Changing a minibinder against an IS630 family transposase

The target is a bacterial IS630 family transposase, or possibly one domain of it. The site comprises a strand (M198 to D201), helical stretches spanning E207 to V216 and V283 to G291, and the loop residues P197 and N205.

Target sequence: MARAFSDDLRSRVLAASRAGLSARAAAARFGIGISTAIAWIASSRLGQLKPARQGRRRGSRLDEHEAFIAGLIEGTKDITLNEMVARLLDERGMRIGRSGLDVWLRKRGFTFKKKTAHALEQERADLLKRRQAWFDNQPDLDPARLVFIDETGLSTKMARLRGRSLRGQRCRAGIPHGHWKTTTFTGALRLSGMTAPMVLDGAMNGEAFRAYVEQVLAPTLVRGDVVIMDNLPAHKAEGVRQAIENAGCQLLFLPPYSPDFNPIEKAFSKLKALLRAKAERSVKALWDTVGEVLKLFKPNECQNYFAACGYDPV

Starting binder: MARFDDIDDLSEEEKEEAREEAIDYLEEYGIDIDEDYEVKVLKNGLLKIENKDGVFPIFIQRR

The predicted pose of the binder on its target:
């Protein structure tokens, strides 16, 4: 809804992108901002933005609970009708049937998931099966070949102290978007330590992640390595799997909601603590500081991280 | 093997502009970058900054 551009213009930009134009080239061709073109292309890769649009509605007993119902949907993305019915009874004293709530939601234009309670139970069961399969296969993974990739936010305290070039202005109208909260560290964890580090100024996205894999990660890989990462849209960008496989390596995605299988999460806790302490001492070069900190991850410690997540040497 | 190449057809002015942008970014962190760093513009619009003795690159999303 924040986008007022015509659907025809957006369609032309997306068609140009599918034909191979970069976001910059598409923006130039159609006379729009580069950030607008990037946003449209990114949204297309994650699925189409669809305005909520359903039949019209009239008053009902649920109208006085509208703010509560909207809050349930906003706060719990995958909430089911049955769960909403239970919450309305438990927290609002409102007894309502599932079909009555469904009609009310449709009439108010919520393009809420059309999944039944049965379909949502099937999705949960599928998740549990994928987690069980991962658990069962962990002994077949050779820890010496595993390379865990993840991203974490860096502290922006230094940037925030310096980045107020628009003093005295209403910064929200013209400020650099997300700069202070989107600095990203990406790296790899092996039994031997942390490798393949990168700092990105910006939110991770598919093109940036592909550049990381091709320019930073792949040169560190050895044939037979198994690269493991979270199952995120940016990690599935075109070309990522190919770059890893061209290095003679395998790519595996962790099951969703499985930080317990991901030892790099433990390493990141230490990394962030060490970077914060070093940065407070005015170190001259950012990547020299990160490089020094990465040397503090000893093999025994990294082996403990692996073991805690189920990757023991055989 | 190179899926992301530098943009080879940049003018010397465009290369200097990218270098200045990288320097401005790093100065926000209090980092002085001398002649030993290299700035490349990748086809995806990222700036890649490498130090001669650096362990890893820094990527900057261009504005």
């Amino acid at each position: 809804m924040a986008r007022a551009f015509s659907d025809d213009l957006r369609s032309r930009v997306l068609a140009a992108s599918r034909a191979g134009l970069s976001a910059r080239a598409a923006a130039a061709r159609f006379g729009i901002g580069i950030s607008t073109a990037i946003a449209w292309i990114a949204s297309s890769r994650l699925g189409q933005l669809k305005p909520a649009r359903q039949g019209r509605r009239r008053g009902s007993r649920l109208d006085e609970h509208e703010a509560f119902i909207a809050g349930l949907i906003e706060g719990t993305k995958d909430i089911t009708l049955n769960e909403m019915v239970a919450r309305l009874l438990d927290e609002r004293g409102m007894r309502i049937g599932r079909s009555g709530l469904d009609v009310w939601l449709r009439k108010r234009g919520f393009t809420f998931k059309k999944k039944t309670a049965h379909a949502l139970e099937q999705e949960r069961a599928d998740l549990l099966k994928r987690r069980q399969a991962w658990f069962d296969n962990q002994p077949d993974l050779d820890p010496a070949r595993l390379v865990f990739i993840d991203e974490t936010g860096l502290s922006t305290k230094m940037a925030r102290l310096r980045g107020r070039s628009l003093r005295g202005q209403r910064c929200r109208a013209g400020i650099p978007h997300g700069h202070w909260k989107t600095t990203t560290f990406t790296g790899a964890l092996r039994l031997s330590g942390m490798t393949a580090p990168m700092v990105l100024d910006g939110a991770m996205n598919g093109e940036a992640f592909r550049a990381y894999v091709e320019q930073v990660l792949a040169p560190t890989l050895v044939r037979g390595d198994v690269v493991i990462m979270d199952n995120l849209p940016a990690h599935k960008a075109e070309g990522v799997r190919q770059a890893i496989e061209n290095a003679g390596c395998q790519l595996l995605f962790l099951p969703p909601y499985s930080p317990d299988f991901n030892p790099i999460e433990k390493a990141f806790s230490k990394l962030k603590a060490l970077l914060r302490a070093k940065a407070e001492r005015s170190v001259k070069a950012l990547w020299d500081t990160v490089g020094e900190v990465l040397k503090l991850f000893k093999p025994n410690e990294c082996q403990n991280y692996f073991a805690a997540c189920g990757y023991d040497p055989v | 093997m190179a899926r992301f190449d530098d943009i080879d057809d940049l003018s010397e002015e465009e290369k200097e502009e990218a270098r200045e942008e990288a320097i401005d970014y790093l100065e926000e962190y209090g980092i002085d970058i001398d002649e030993d760093y290299e700035v490349k513009v990748l086809k995806n619009g990222l700036l890649k900054i490498e130090n001669k003795d650096g362990v890893f690159p820094i990527f900057i999303q261009r504005r």

All structures and outcomes here are computed, and no binder has been made or tested. Residues numbered up to 63 are the binder's, and higher numbers are the target's. Each candidate is compared with the parent, the best design so far.

1. Q: The starting binder has no reliable pose, so loop residue N44 has no assignable contacts. What does N44Q do? A: Computed binding goes up, and this becomes the parent. Q44 rests against E207, perhaps because its extra methylene extends its reach.

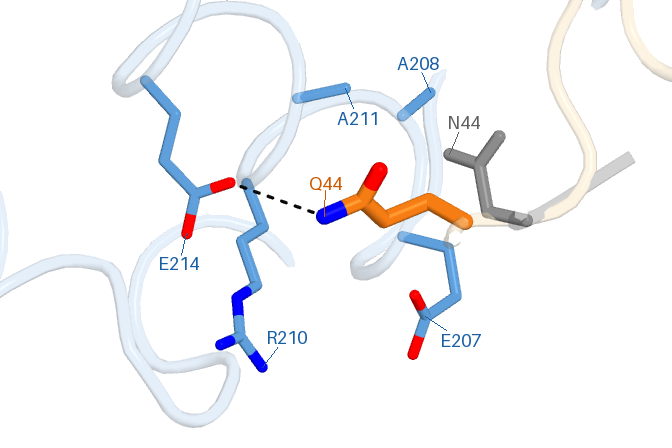
N44Q near E207, A211 and E214, with the old side chain gray, the new one orange and target residues blue. The close-ups each come from a single predicted structure, whose polar contacts are dashed; a bond that most other predictions lack is treated as absent in the text.

2. Q: In a loop, F56 lies against P197 to V199, W287, V290, G291 and L294, while P57 makes a backbone hydrogen bond with V199. What follows from F56Y+P57D? A: A large predicted loss. No dependable pose remains. Added polarity may suit this greasy surface poorly, or losing proline may loosen the loop.

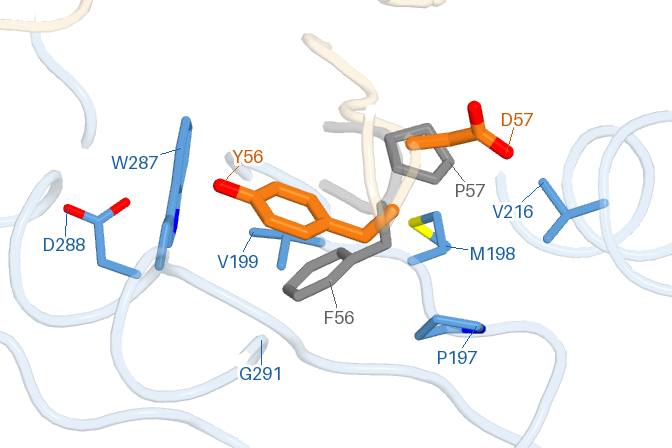
F56Y+P57D beside P197, M198, V199 and W287.

3. Q: Loop residues I31 and V55 touch W287, and Q44 touches E207. How does I31V+Q44M+V55T fare? A: It is a poorer predicted binder. Its placement is uncertain, so the three effects cannot be separated.

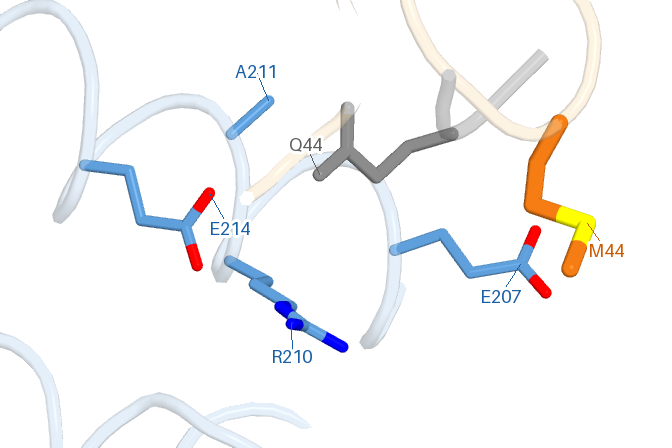
Q44M with E207, R210, A211 and E214.

4. Q: Helix residue Y25 hydrogen-bonds to D201, and F56 covers W287. Strand residue F59 sits among M198, L200, A211, Y212 and V216. What about Y25A+F56M+F59V? A: Computed binding goes down. The pose is unresolved, and removing three aromatic rings plausibly sacrifices too much packing.

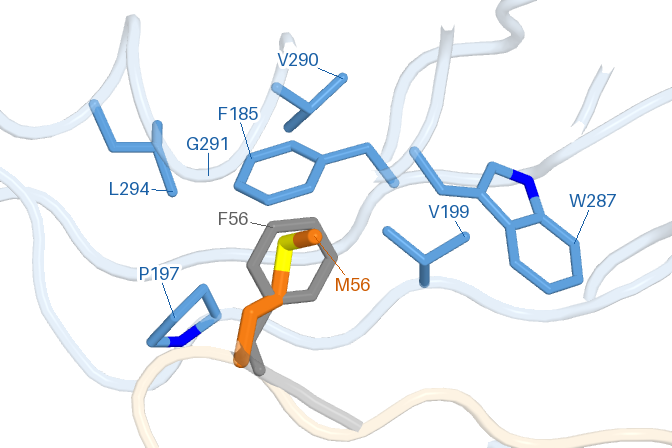
F56M with P197, V199, W287 and V290.

5. Q: Strand residue L46 touches A208. In the loop, V55 touches W287 and G54 has no lasting contact. How does L46Y+G54E+V55D compare? A: It is superior by the score and becomes the parent. In a shifted pose, Y46 meets L200, E207 and A208 and hydrogen-bonds to N205. D55 touches G291 and forms a salt bridge with K295, while E54 stays free. The wider ring and the charge pair may both help.

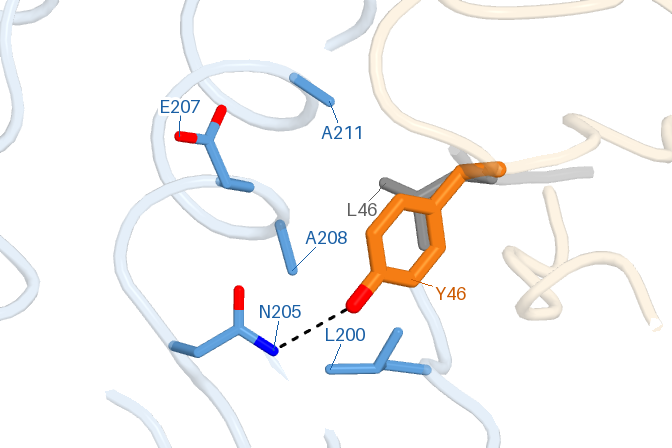
L46Y with L200, N205, E207 and A208.

6. Q: Strand residue I58 contacts V199 and W287, while helix residue E17 has no regular partner. What does E17R+I58L bring? A: A predicted gain, and both changes are kept. L58 also reaches V283, and R17 stays free. The pose moves: Y29 replaces Y25 at D201, and Y37 hydrogen-bonds to K284. Leucine's different branching may fit this hydrophobic surface better.

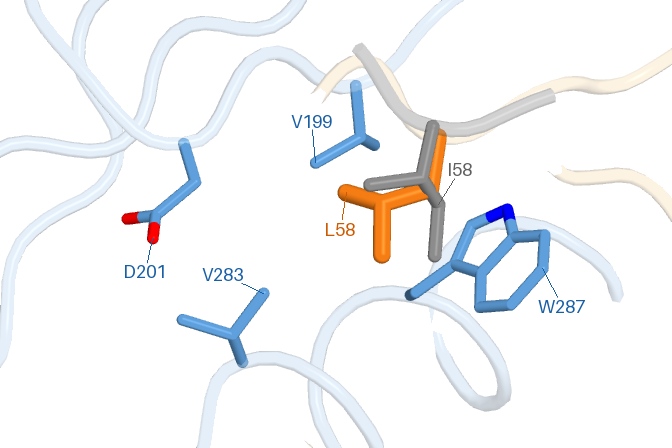
I58L with V199, V283 and W287.

7. Q: F59 occupies its pocket and pairs its backbone with V199 and D201, while strand residue F4 has no stable contact. What happens with F4L+F59L? A: Computed binding goes down sharply. L59 keeps the backbone bonds but loses A211, Y212 and V216. Leucine probably underfills the pocket, though F4L could affect the binder's fold.

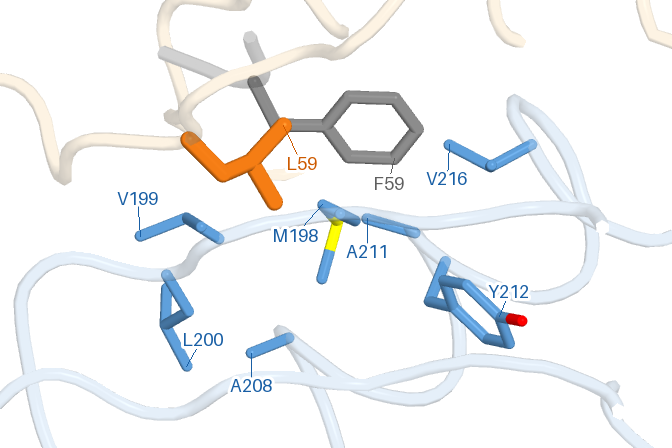
F59L with M198, L200, A211, Y212 and V216.

8. Q: Strand residue Y37 bonds to K284 and leans on W287. Next to F59 and its pocket, I60 has no consistent contact. How does Y37M+F59L+I60A do? A: It is far inferior by the score. No trustworthy pose emerges, possibly because two aromatic anchors disappear together.

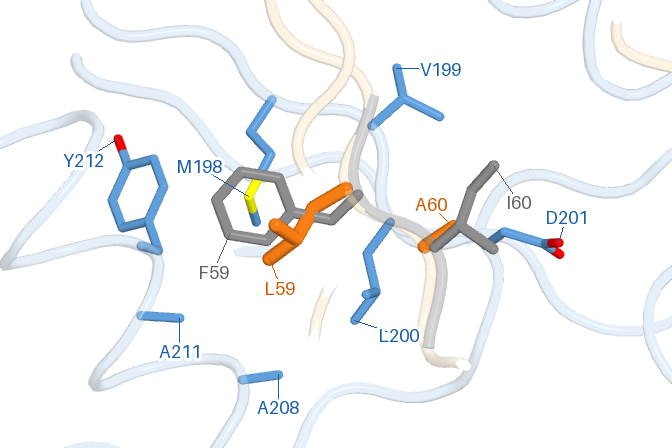
F59L+I60A beside M198 to D201, A211 and Y212.

9. Q: Helix residue Y29 contacts D201 and V283. P57 touches M198 and V216, and L58 touches V199, V283 and W287. What comes of Y29A+P57D+L58D? A: A much poorer predicted binder. The pose is undetermined, but burying two carboxylates against nonpolar residues would likely be costly.

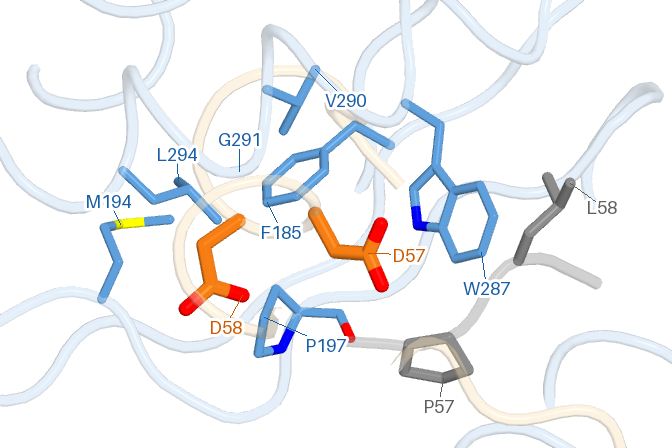
P57D+L58D laid onto the parent's pose, with P197, W287 and V290.

10. Q: Y37 engages K284 and W287, while loop residue L10 makes no persistent contact. What is the effect of L10F+Y37M? A: The predicted loss is large. M37 touches K284 without a hydrogen bond and leaves W287, while Y29 and I31 also lose packing. The tyrosine ring may brace this edge of the interface, although L10F could contribute.

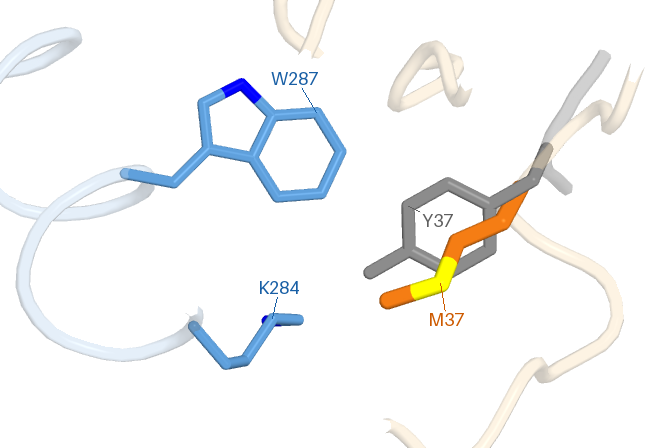
Y37M with K284 and W287.

11. Q: Y29 meets D201 and V283, Y37 meets K284 and W287, and F59 holds its pocket. Where does Y29Q+Y37E+F59W land? A: Far below the parent in computed binding. E37 and D34 form salt bridges with K284, but Q29 disengages, and W59 trades Y212 and V216 for Q215. The charge pairs apparently cannot replace the lost aromatic packing, and tryptophan may be too bulky.

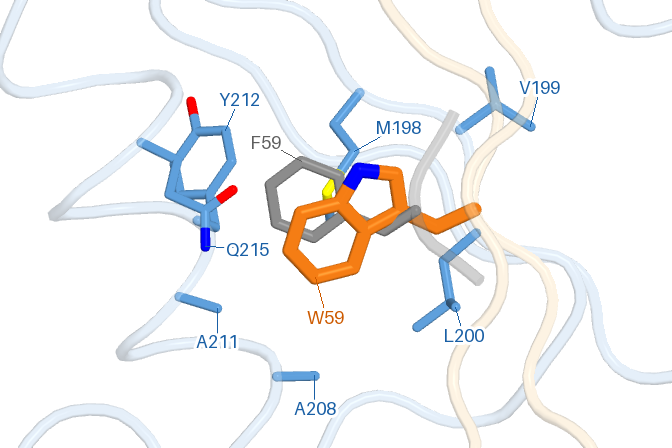
F59W with M198, L200, A211, Y212 and Q215.

12. Q: Q44 now touches A211 and hydrogen-bonds to E214. Strand residue E50 grazes W287, and F56 spans P197 to V199, W287, V290 and G291. What does Q44N+E50I+F56L do? A: It is inferior by the score. N44 bonds to the backbone of E207 instead, I50 still only grazes W287, and L56 loses G291. The shorter amide may be responsible, consistent with the first candidate.

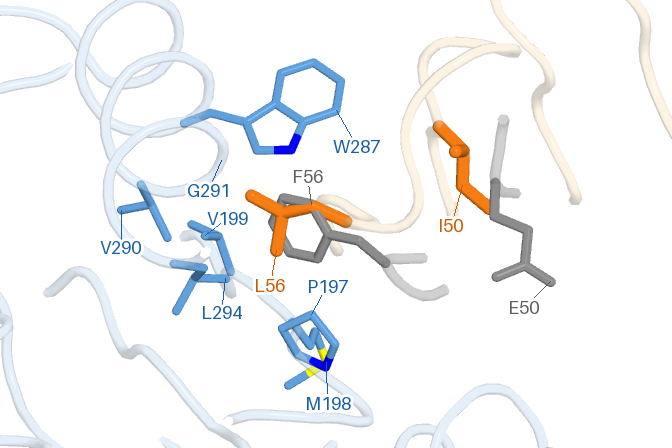
F56L+E50I with P197, V199, W287 and G291.

13. Q: Y25 now lacks a lasting contact, strand residue N51 brushes W287, and F56 covers its hydrophobic patch. How does Y25V+N51H+F56K fare? A: It is a better predicted binder and becomes the parent. V25 and H51 make no steady contacts, and Y37 loses its bond to K284. K56 gives up M198 and V199 but retains P197, W287, V290 and G291, adding a hydrogen bond to the backbone of W287. Lysine may supply both a greasy stem and a bonding tip, though its contribution is not isolated.

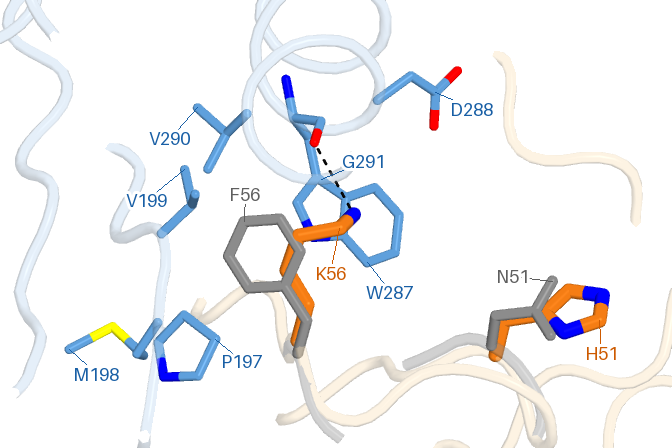
F56K+N51H with P197, W287, V290 and G291.

14. Q: Strand residue K48 skims Q215, K56 lies along W287, and F59 fills its pocket. What results from K48L+K56F+F59L? A: Computed binding goes down steeply. L48 settles against Q215, and F56 broadens its packing but loses lysine's extra hydrogen bond. L59 reaches A208 yet again misses A211, Y212 and V216, a likely cause. E54 also approaches the like-charged D288.

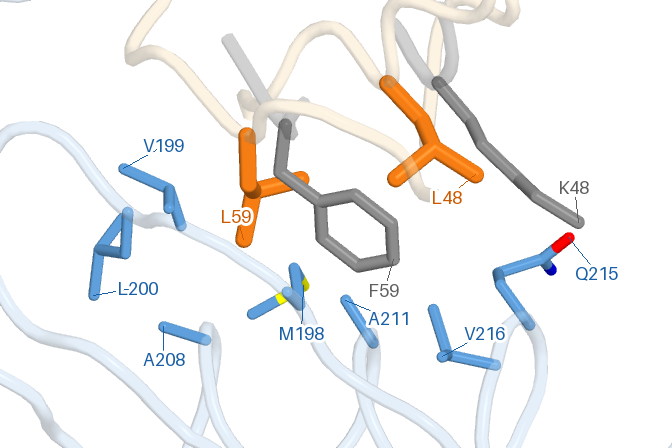
F59L+K48L with M198, L200, A211, Q215 and V216.

The best design is candidate 13, a far better predicted binder than the start, with a confidently modelled interface. It carries E17R+Y25V+N44Q+L46Y+N51H+G54E+V55D+F56K+I58L.

Final binder: MARFDDIDDLSEEEKERAREEAIDVLEEYGIDIDEDYEVKVLKQGYLKIEHKDEDKPLFIQRR

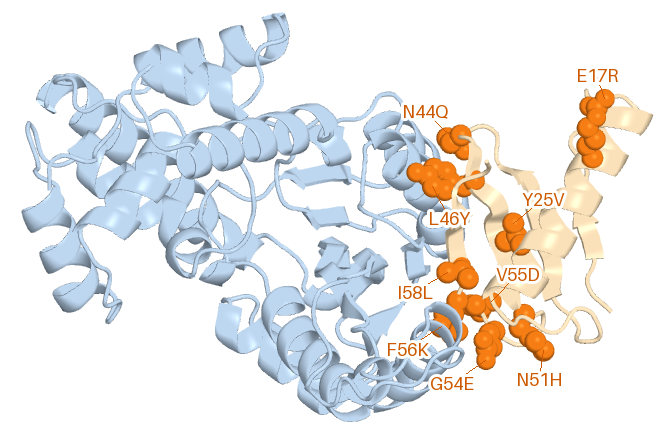
The final complex, with the target pale blue, the binder pale orange and side chains that differ from the start as orange spheres.

The predictions favor a binder whose P57 and F59 pair by backbone with the target's V199 and D201. Phenylalanine suits position 59, in the pocket of M198, L200, A211, Y212 and V216. Around W287, they favor nonpolar I31 and L58, aromatic Y37 and a long side chain at 56, where lysine can both pack and hydrogen-bond. Polar contacts line the rim: Y29 with D201, K40 with Q215, Y46 with N205 and Q44 with E214. Glutamine over asparagine at 44 is the only preference tested alone.

The predictions argue against aspartate at 57 or 58, against replacing the tyrosines at 29 and 37, and against smaller or larger side chains at 59, although each of these was tried alongside other changes.